The target is a bacterial DUF4406 domain-containing protein.

Target sequence: MKIYISIPISGRPLHEAKYQTEVIKAKLEHHGHECITPFDVCPAPDMPYAYYMGRDIEALLADDIHAVVFGIGFEDSKGCQLEHAAATIYGKHIIYQSCFYMLNFDTLTVK

Starting minibinder sequence: MKKYIKEARKILKKKGKDDRISDEELERLFYLLLLAPGEISSPTDEEIKEVAEIVIEAWIKVENQ

Co-folded model of the target and the binder:
């Protein structure tokens, strides 16, 4: 399945956001899923926040995105809060990193 | 957590990188994947190895950027 990964980026060290993204991605790819990350969507530096946010929402809402995974800490991130609202409104399957321990990673459903 | 760190150290030694990351930093990476309230499962040795491999793979990717 094709999965968008939503994790907090602003207000934390960039390498920590990249580590979180890569561990989530590696776990999902191990089970045969394809992942889209905010770092894949717009790798260009020095763009305004609204530009990145707009590109990220466009990517998340694409027709081929089956599910969205929200990383631990997303509740306190304005960008993740917006992505969560978009995913909810448009009926994307929502997965939380905090619930990975009970997730069937092949079906992306709670065991 | 000690089993996860021990397995990660085996992988790092094979890659020649055992001195490149502290136990504190490794714990942080494992928490980024495993931090979930109420995790109860008793992981098998193979599950611990899989998780350690995922964490080290992610760390190497970020360090190479």
């Amino acid at each position: 399945m094709k999965i968008y990964i939503s994790i907090p980026i602003s207000g934390r060290p960039l390498h920590e956001a990249k580590y979180q993204t890569e561990v989530i991605k590696a776990k999902l790819e191990h089970h045969g899923h394809e992942c889209i990350t905010p770092f894949d969507v717009c790798p260009a530096p020095d763009m305004p926040y609204a530009y990145y946010m707009g590109r990220d929402i466009e990517a998340l809402l694409a027709d081929d995105i089956h599910a969205v995974v929200f990383g631990i800490g997303f509740e306190d991130s304005k960008g993740c809060q917006l992505e969560h609202a978009a995913a909810t409104i448009y009926g994307k399957h929502i997965i939380y990193q905090s619930c990975f321990y009970m997730l069937n990673f092949d079906t992306l459903t709670v065991k | 957590m000690k089993k996860y760190i021990k397995e990660a150290r085996k992988i790092l030694k094979k890659k020649g990188k055992d001195d490149r990351i502290s136990d504190e930093e490794l714990e942080r990476l494992f928490y980024l994947l495993l931090l979930a309230p109420g995790e109860i499962s008793s992981p098998t040795d193979e599950e611990i190895k899989e998780v350690a491999e995922i964490v080290i793979e992610a760390w190497i990717k970020v360090e190479n950027q």

All structures and effects on binding described here are computed predictions, and none has been tested by experiment.

The first mutant swaps binder Ile54 to Val and Lys61 to Asn, both in helix 3. Ile54 rests against target Ala26 and Lys27, while Lys61 forms a salt bridge with target Glu22. Think of the pair as a predicted upgrade to binding. Val54 keeps both neighbours and adds target His30, Asn61 hydrogen-bonds to Glu22, and binder Glu50 gains a hydrogen bond to target His31, though Trp59 loses one to target Tyr19. Shorter side chains may let the helix settle differently, but neither swap can claim the credit alone. This becomes the template, the design on which further swaps are made.

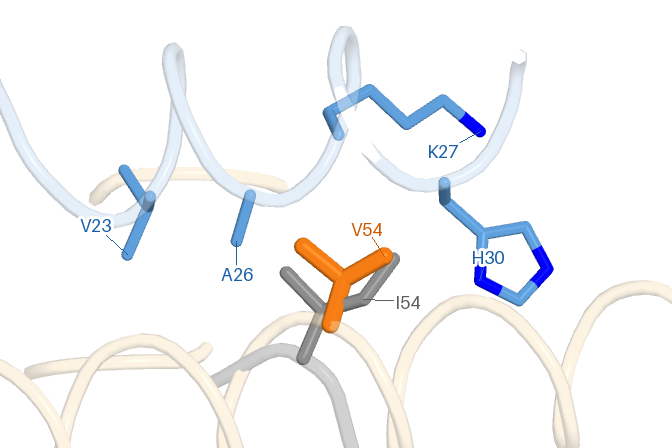
Binder Ile54 to Val, with the old side chain gray, the new one orange, and target Val23, Ala26, Lys27 and His30 blue. Throughout, dashed lines are the polar contacts of just the one model drawn; the text follows the consensus of the predictions, so the two can differ.

In binder helix 2, Leu29 goes to Ser and Leu33 to Phe. These leucines lie against target Tyr19 and Val23, respectively. With both swaps engineered in, the target is expected to find the binder a far looser partner. The complex can no longer be modelled reliably, so there are no new contacts to read. Serine may remove needed hydrophobic surface, phenylalanine may crowd the interface, or both. The template stays.

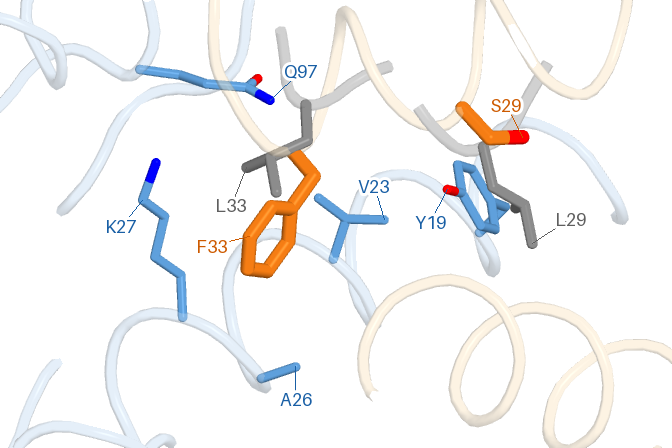
Binder Leu29 to Ser and Leu33 to Phe, with target Tyr19, Val23, Ala26, Lys27 and Gln97.

Next comes Glu39 to Val, in a binder loop where the glutamate just grazes target Tyr101. This mutant is predicted to be about as able to bind as the template. Valine sits more fully against the ring, while binder Gln65 loses a hydrogen bond to target Glu22. The changes may offset each other, and the swap is not kept.

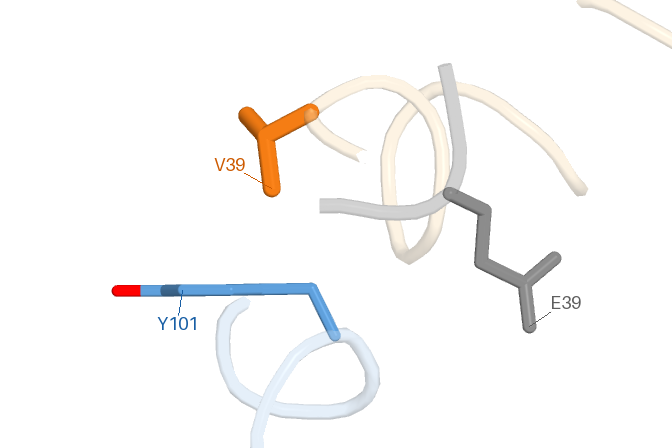
Binder Glu39 to Val beside target Tyr101, with the old binder laid onto the new pose.

Val51 to Asp changes a binder helix 3 residue that has no lasting contact with the target. Under this swap, the modelled interaction is favoured. Asp51 forms a salt bridge with target Lys27, which already pairs with binder Glu50. A second carboxylate beside that positive charge probably explains the gain, even though the bond from binder Gln65 to target Glu22 is lost. Asp51 joins the template.

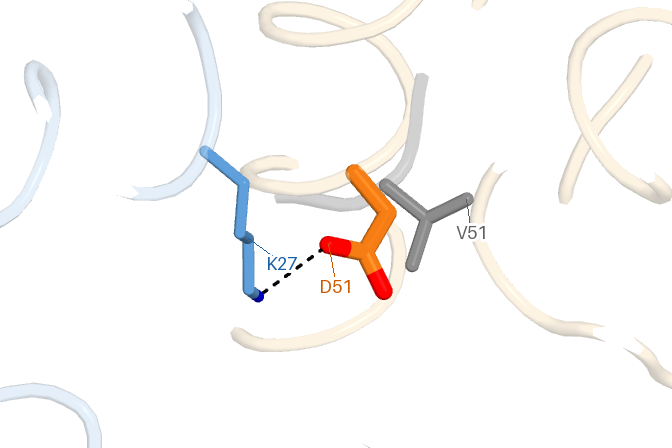
Binder Val51 to Asp, with target Lys27.

Farther along that helix, binder Trp59, which leans on target Tyr19, goes to Phe. The computed result is essentially no change in affinity. The smaller ring only brushes Tyr19, and binder Glu63 loses its hydrogen bond to that tyrosine, but Gln65 regains its bond to target Glu22, perhaps in compensation. The template keeps tryptophan.

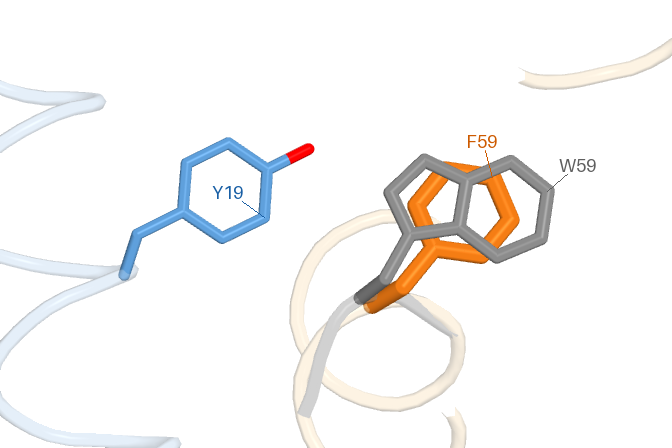
Binder Trp59 to Phe, with target Tyr19.

Another mutant combines binder Trp59 to Ile with Glu63 to Leu. Both helix 3 residues engage target Tyr19, the first by packing and the second by a hydrogen bond. When these swaps are applied, binding is predicted to weaken. Ile59 hardly reaches the tyrosine, and Leu63 finds no steady partner. Phe59 gave up similar contacts without a penalty, so the difference may lie in the missing ring, the missing carboxylate or the lack of a compensating bond. Neither swap is kept.

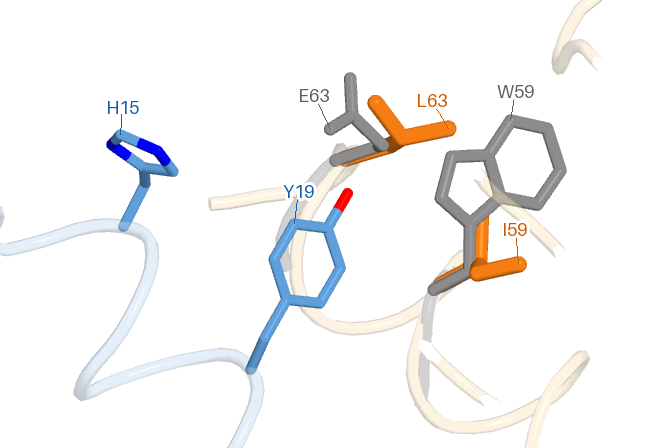
Binder Trp59 to Ile and Glu63 to Leu, with target His15 and Tyr19.

Also in binder helix 3, Glu50 goes to His and Glu53 to Ser. Glu50 bridges to target Lys27, lies against His30 and His31, and hydrogen-bonds to the latter; Glu53 only skims His30. This pair is best read as a predicted downgrade to binding. His50 still touches target Lys27 and His30, but a hydrogen bond replaces the salt bridge and the His31 contacts disappear. Ser53 remains marginal, so I suspect the lost charge at position 50, although the pair cannot prove it. The template is unchanged.

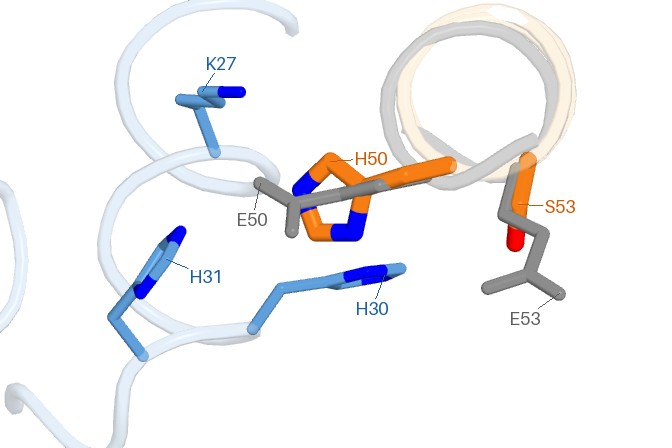
Binder Glu50 to His and Glu53 to Ser, with target Lys27, His30 and His31.

Leu29 to Ile alters a binder helix 2 residue resting on target Tyr19. The target is expected to find this mutant much the same partner. Isoleucine preserves that hydrophobic contact, as one might expect of an isomer. Binder Val54 picks up target Val23, while Leu35 lets go of target Gln97 and Glu63 loses its bond to target Tyr19. The swap is not adopted here.

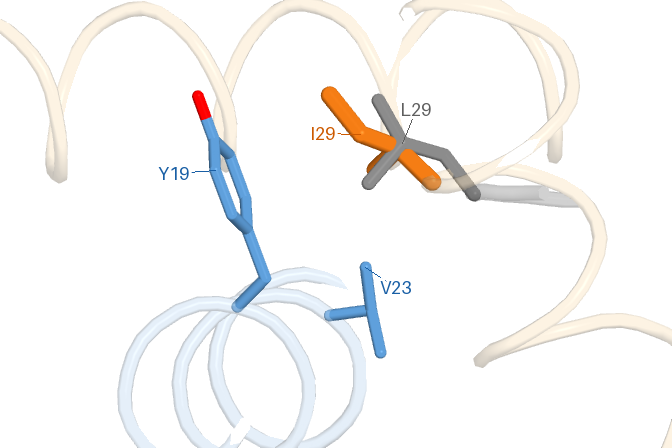
Binder Leu29 to Ile, with target Tyr19 and Val23.

Binder Ser41, a loop residue with no regular target contact, goes to Asp. The swap is predicted to leave the binder about as able to bind as before. Aspartate finds no partner either, so its charge is probably too remote to matter. Serine stays.

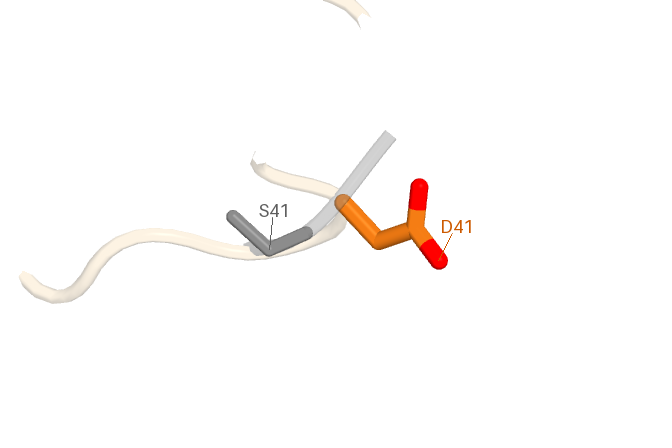
Binder Ser41 to Asp, with no target residue close enough to draw.

The next mutant takes binder Leu32 to Glu, Glu50 to Arg and Asp51 to Leu. Leu32, in helix 2, nestles against target Tyr19 and Gln20 and makes a backbone hydrogen bond to Gln97; the two acids share target Lys27. Under these swaps, the modelled interaction is strongly disfavoured. No dependable bound arrangement emerges. Putting a charge into a hydrophobic contact and removing both of the lysine's partners are each plausible causes, and they cannot be separated. All three swaps are dropped.

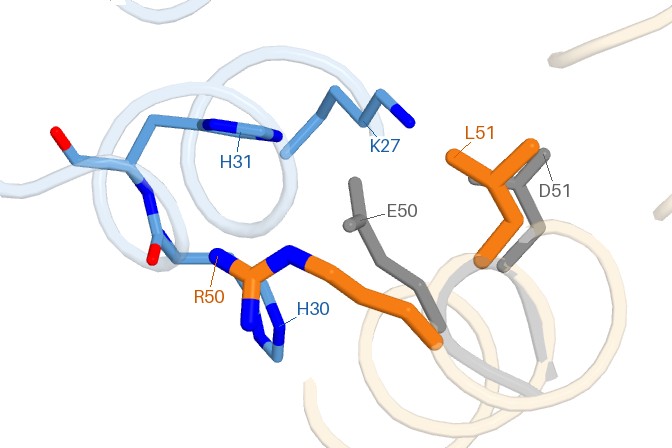
Binder Glu50 to Arg and Asp51 to Leu, laid onto the earlier design's pose, with target Lys27, His30 and His31.

Glu46 to Asp shortens a side chain early in binder helix 3 that does not consistently reach the target. Computed affinity comes out about the same. Asp46 also stays clear, which fits a conservative change outside the interface. Binder Ala36 gains contact with target Tyr101 without evident benefit, and the template keeps Glu46.

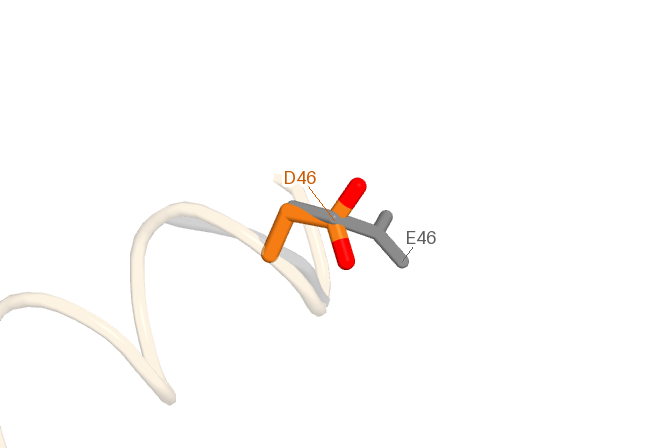
Binder Glu46 to Asp, with no target residue near enough to be shown.

Now binder Leu35 goes to Met, Glu57 to Lys and Glu63 to Arg. Leu35, in a loop, touches target Ile72 and Gln97. In helix 3, Glu57 sits on target Ala26 near the like-charged Glu29, and Glu63 hydrogen-bonds to target Tyr19. With these swaps applied, binding is predicted to strengthen. Met35 retains only Ile72, Lys57 retains Ala26, and Arg63 has no settled contact; binder Gln65 moves its hydrogen bond from target Lys18 to Glu22. Relief of the repulsion near target Glu29 is an attractive explanation, but no swap is isolated. All three enter the template.

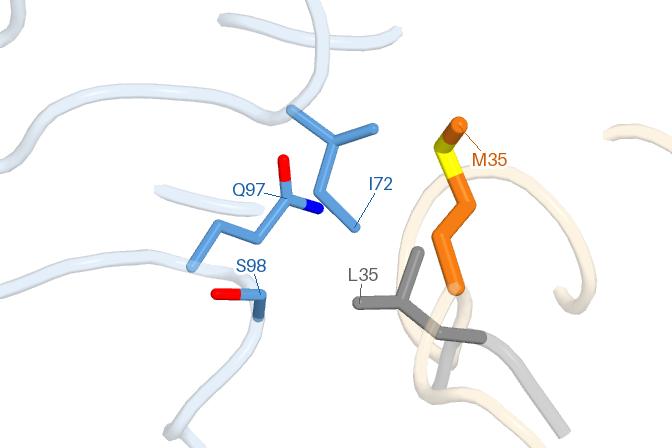
Binder Leu35 to Met, with target Ile72, Gln97 and Ser98.

Binder Arg28 to Met, in helix 2, is paired with Glu50 to Leu, in helix 3. The old residues form salt bridges with target Glu16 and Lys27, respectively. Think of this mutant as a step down in predicted binding. Met28 settles against target Tyr19 and Leu50 against target Lys27 and His30, while binder Val54 loses His30. Hydrophobic contact apparently does not repay the loss of the two charge pairs, and both swaps are set aside.

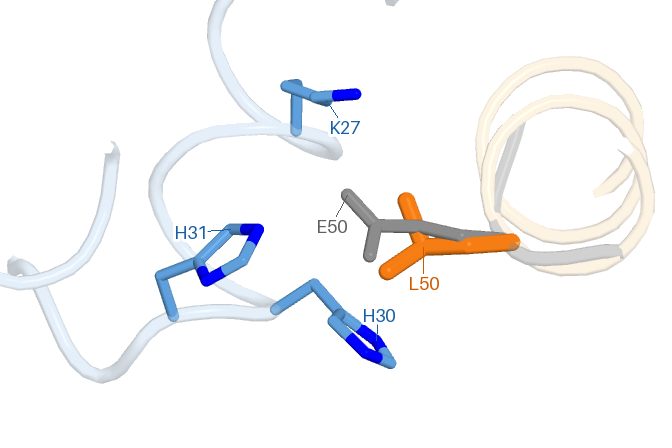
Binder Glu50 to Leu, with target Lys27, His30 and His31.

Glu50 to Tyr changes only the binder residue that spans target Lys27, His30 and His31. The target is expected to find this a much looser partner. Tyrosine touches just His30, and the penalty comes despite a new salt bridge from binder Lys57 to target Glu29 and a hydrogen bond from Gln65 to target Lys18. The likely cost is the loss of the carboxylate's interactions with Lys27 and His31. Glu50 stays.

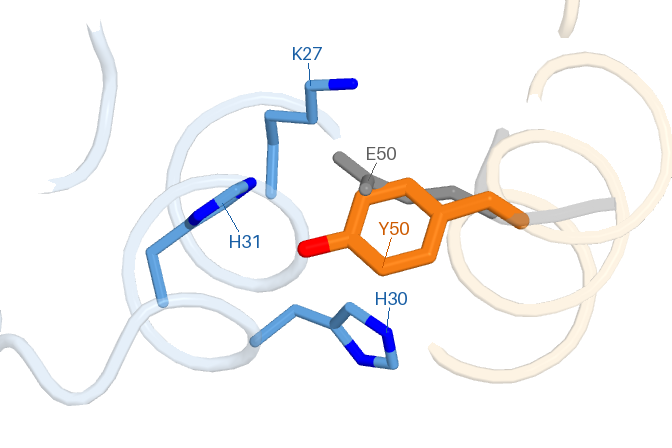
Binder Glu50 to Tyr, with target Lys27, His30 and His31.

Along binder helix 3, Glu53 goes to Ser, Ala58 to Met and Arg63 to Phe. Glu53 grazes target His30, Ala58 fits against target Glu22 and Val23, and Arg63 has no regular partner. In the models, this combination heavily disfavours the interaction. Ser53 falls out of contact, Met58 adds target Ala26, and Phe63 meets target Lys18, Tyr19 and Glu22. Binder Glu25 gains a hydrogen bond to target Tyr19, but binder Lys57 and Trp59 lose their packing and Asn61 its hydrogen bond. The added bulk may displace the helix, though no single swap can be blamed. None is kept.

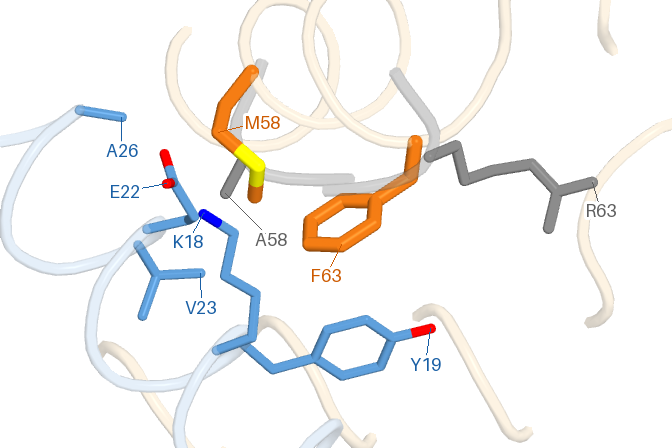
Binder Ala58 to Met and Arg63 to Phe, with target Lys18, Tyr19, Glu22, Val23 and Ala26.

Binder Glu50, the helix 3 partner of target Lys27, His30 and His31, now goes to Arg by itself. The computed result is a loss in affinity. Arginine makes only glancing contact with His30, and its positive charge cannot pair with Lys27. The missing carboxylate again seems responsible, although the contacts do not explain why tyrosine costs more. The template keeps its glutamate.

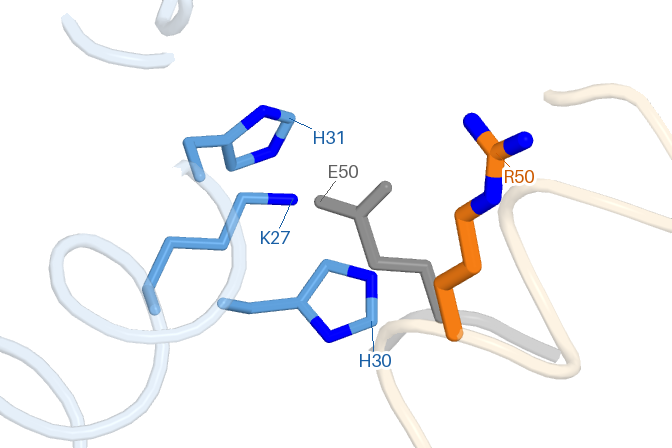
Binder Glu50 to Arg, with target Lys27, His30 and His31.

Binder Tyr4 to His is combined with Leu29 to Ile. Tyr4, in helix 1, has no sustained target contact, while Leu29, in helix 2, lies on target Tyr19. The pair is predicted to leave the binder better able to bind. His4 remains off the interface, Ile29 keeps Tyr19, and binder Val54 trades target His30 for Val23. Ile29 alone was neutral in an earlier template, so His4 or the changed background may matter; the contacts do not settle it. Both swaps are kept.

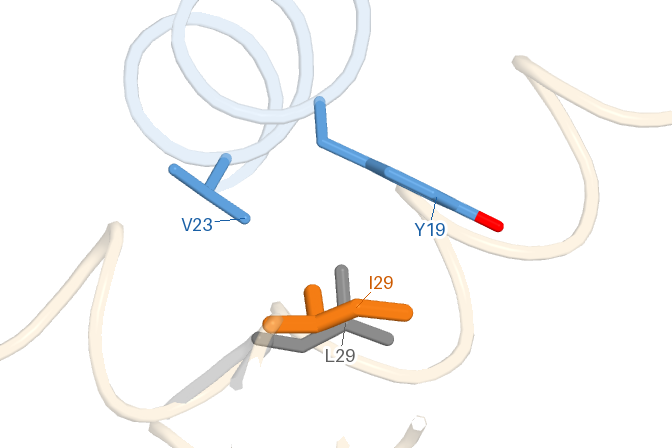
Binder Leu29 to Ile, with target Tyr19 and Val23.

This last template is the best design overall, with a confidently modelled interface and predicted binding far better than at the start. It carries Tyr4 to His, Leu29 to Ile, Leu35 to Met, Val51 to Asp, Ile54 to Val, Glu57 to Lys, Lys61 to Asn and Glu63 to Arg.

Final minibinder sequence: MKKHIKEARKILKKKGKDDRISDEELERIFYLLLMAPGEISSPTDEEIKEDAEVVIKAWINVRNQ

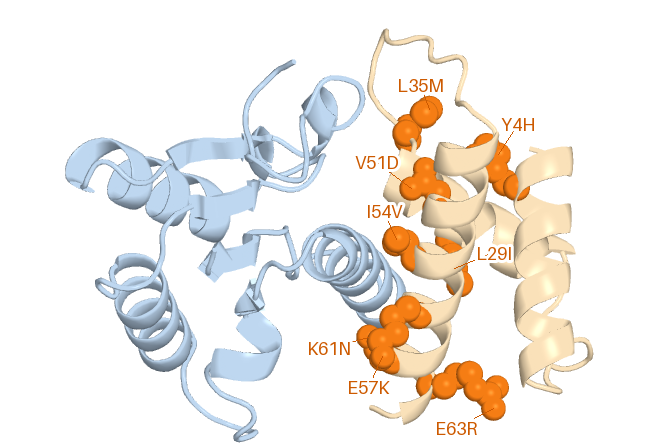
The whole final complex, with the target pale blue, the binder pale orange, and side chains that differ from the start as orange spheres.

The predictions favour a binder that presents helices 2 and 3 to the target's helical surface from Glu16 to His31. The clearest preference is for acids at binder positions 50 and 51, both paired with target Lys27, with Glu50 also bonding to target His31. Asp51 helps by itself, and every mutant lacking Glu50 fares worse.

Beside those charges, the models favour hydrophobic cover for target Tyr19 and Val23: Leu or Ile at binder position 29, leucines at 32 and 33, and Trp or Phe at 59. Compact Val54 and Ala58 fit against the target helix. Around the rim, binder Arg28 pairs with target Glu16, Glu25 bonds to target Tyr19, and Asn61 and Gln65 bond to target Glu22, though their individual worth is untested.

The combined swaps suggest, less firmly, avoiding polar residues at binder positions 29 and 32, extra bulk at 33 and 58, and an acid at 57 near target Glu29. The peripheral swaps at binder positions 39, 41 and 46 leave predicted binding about where it was.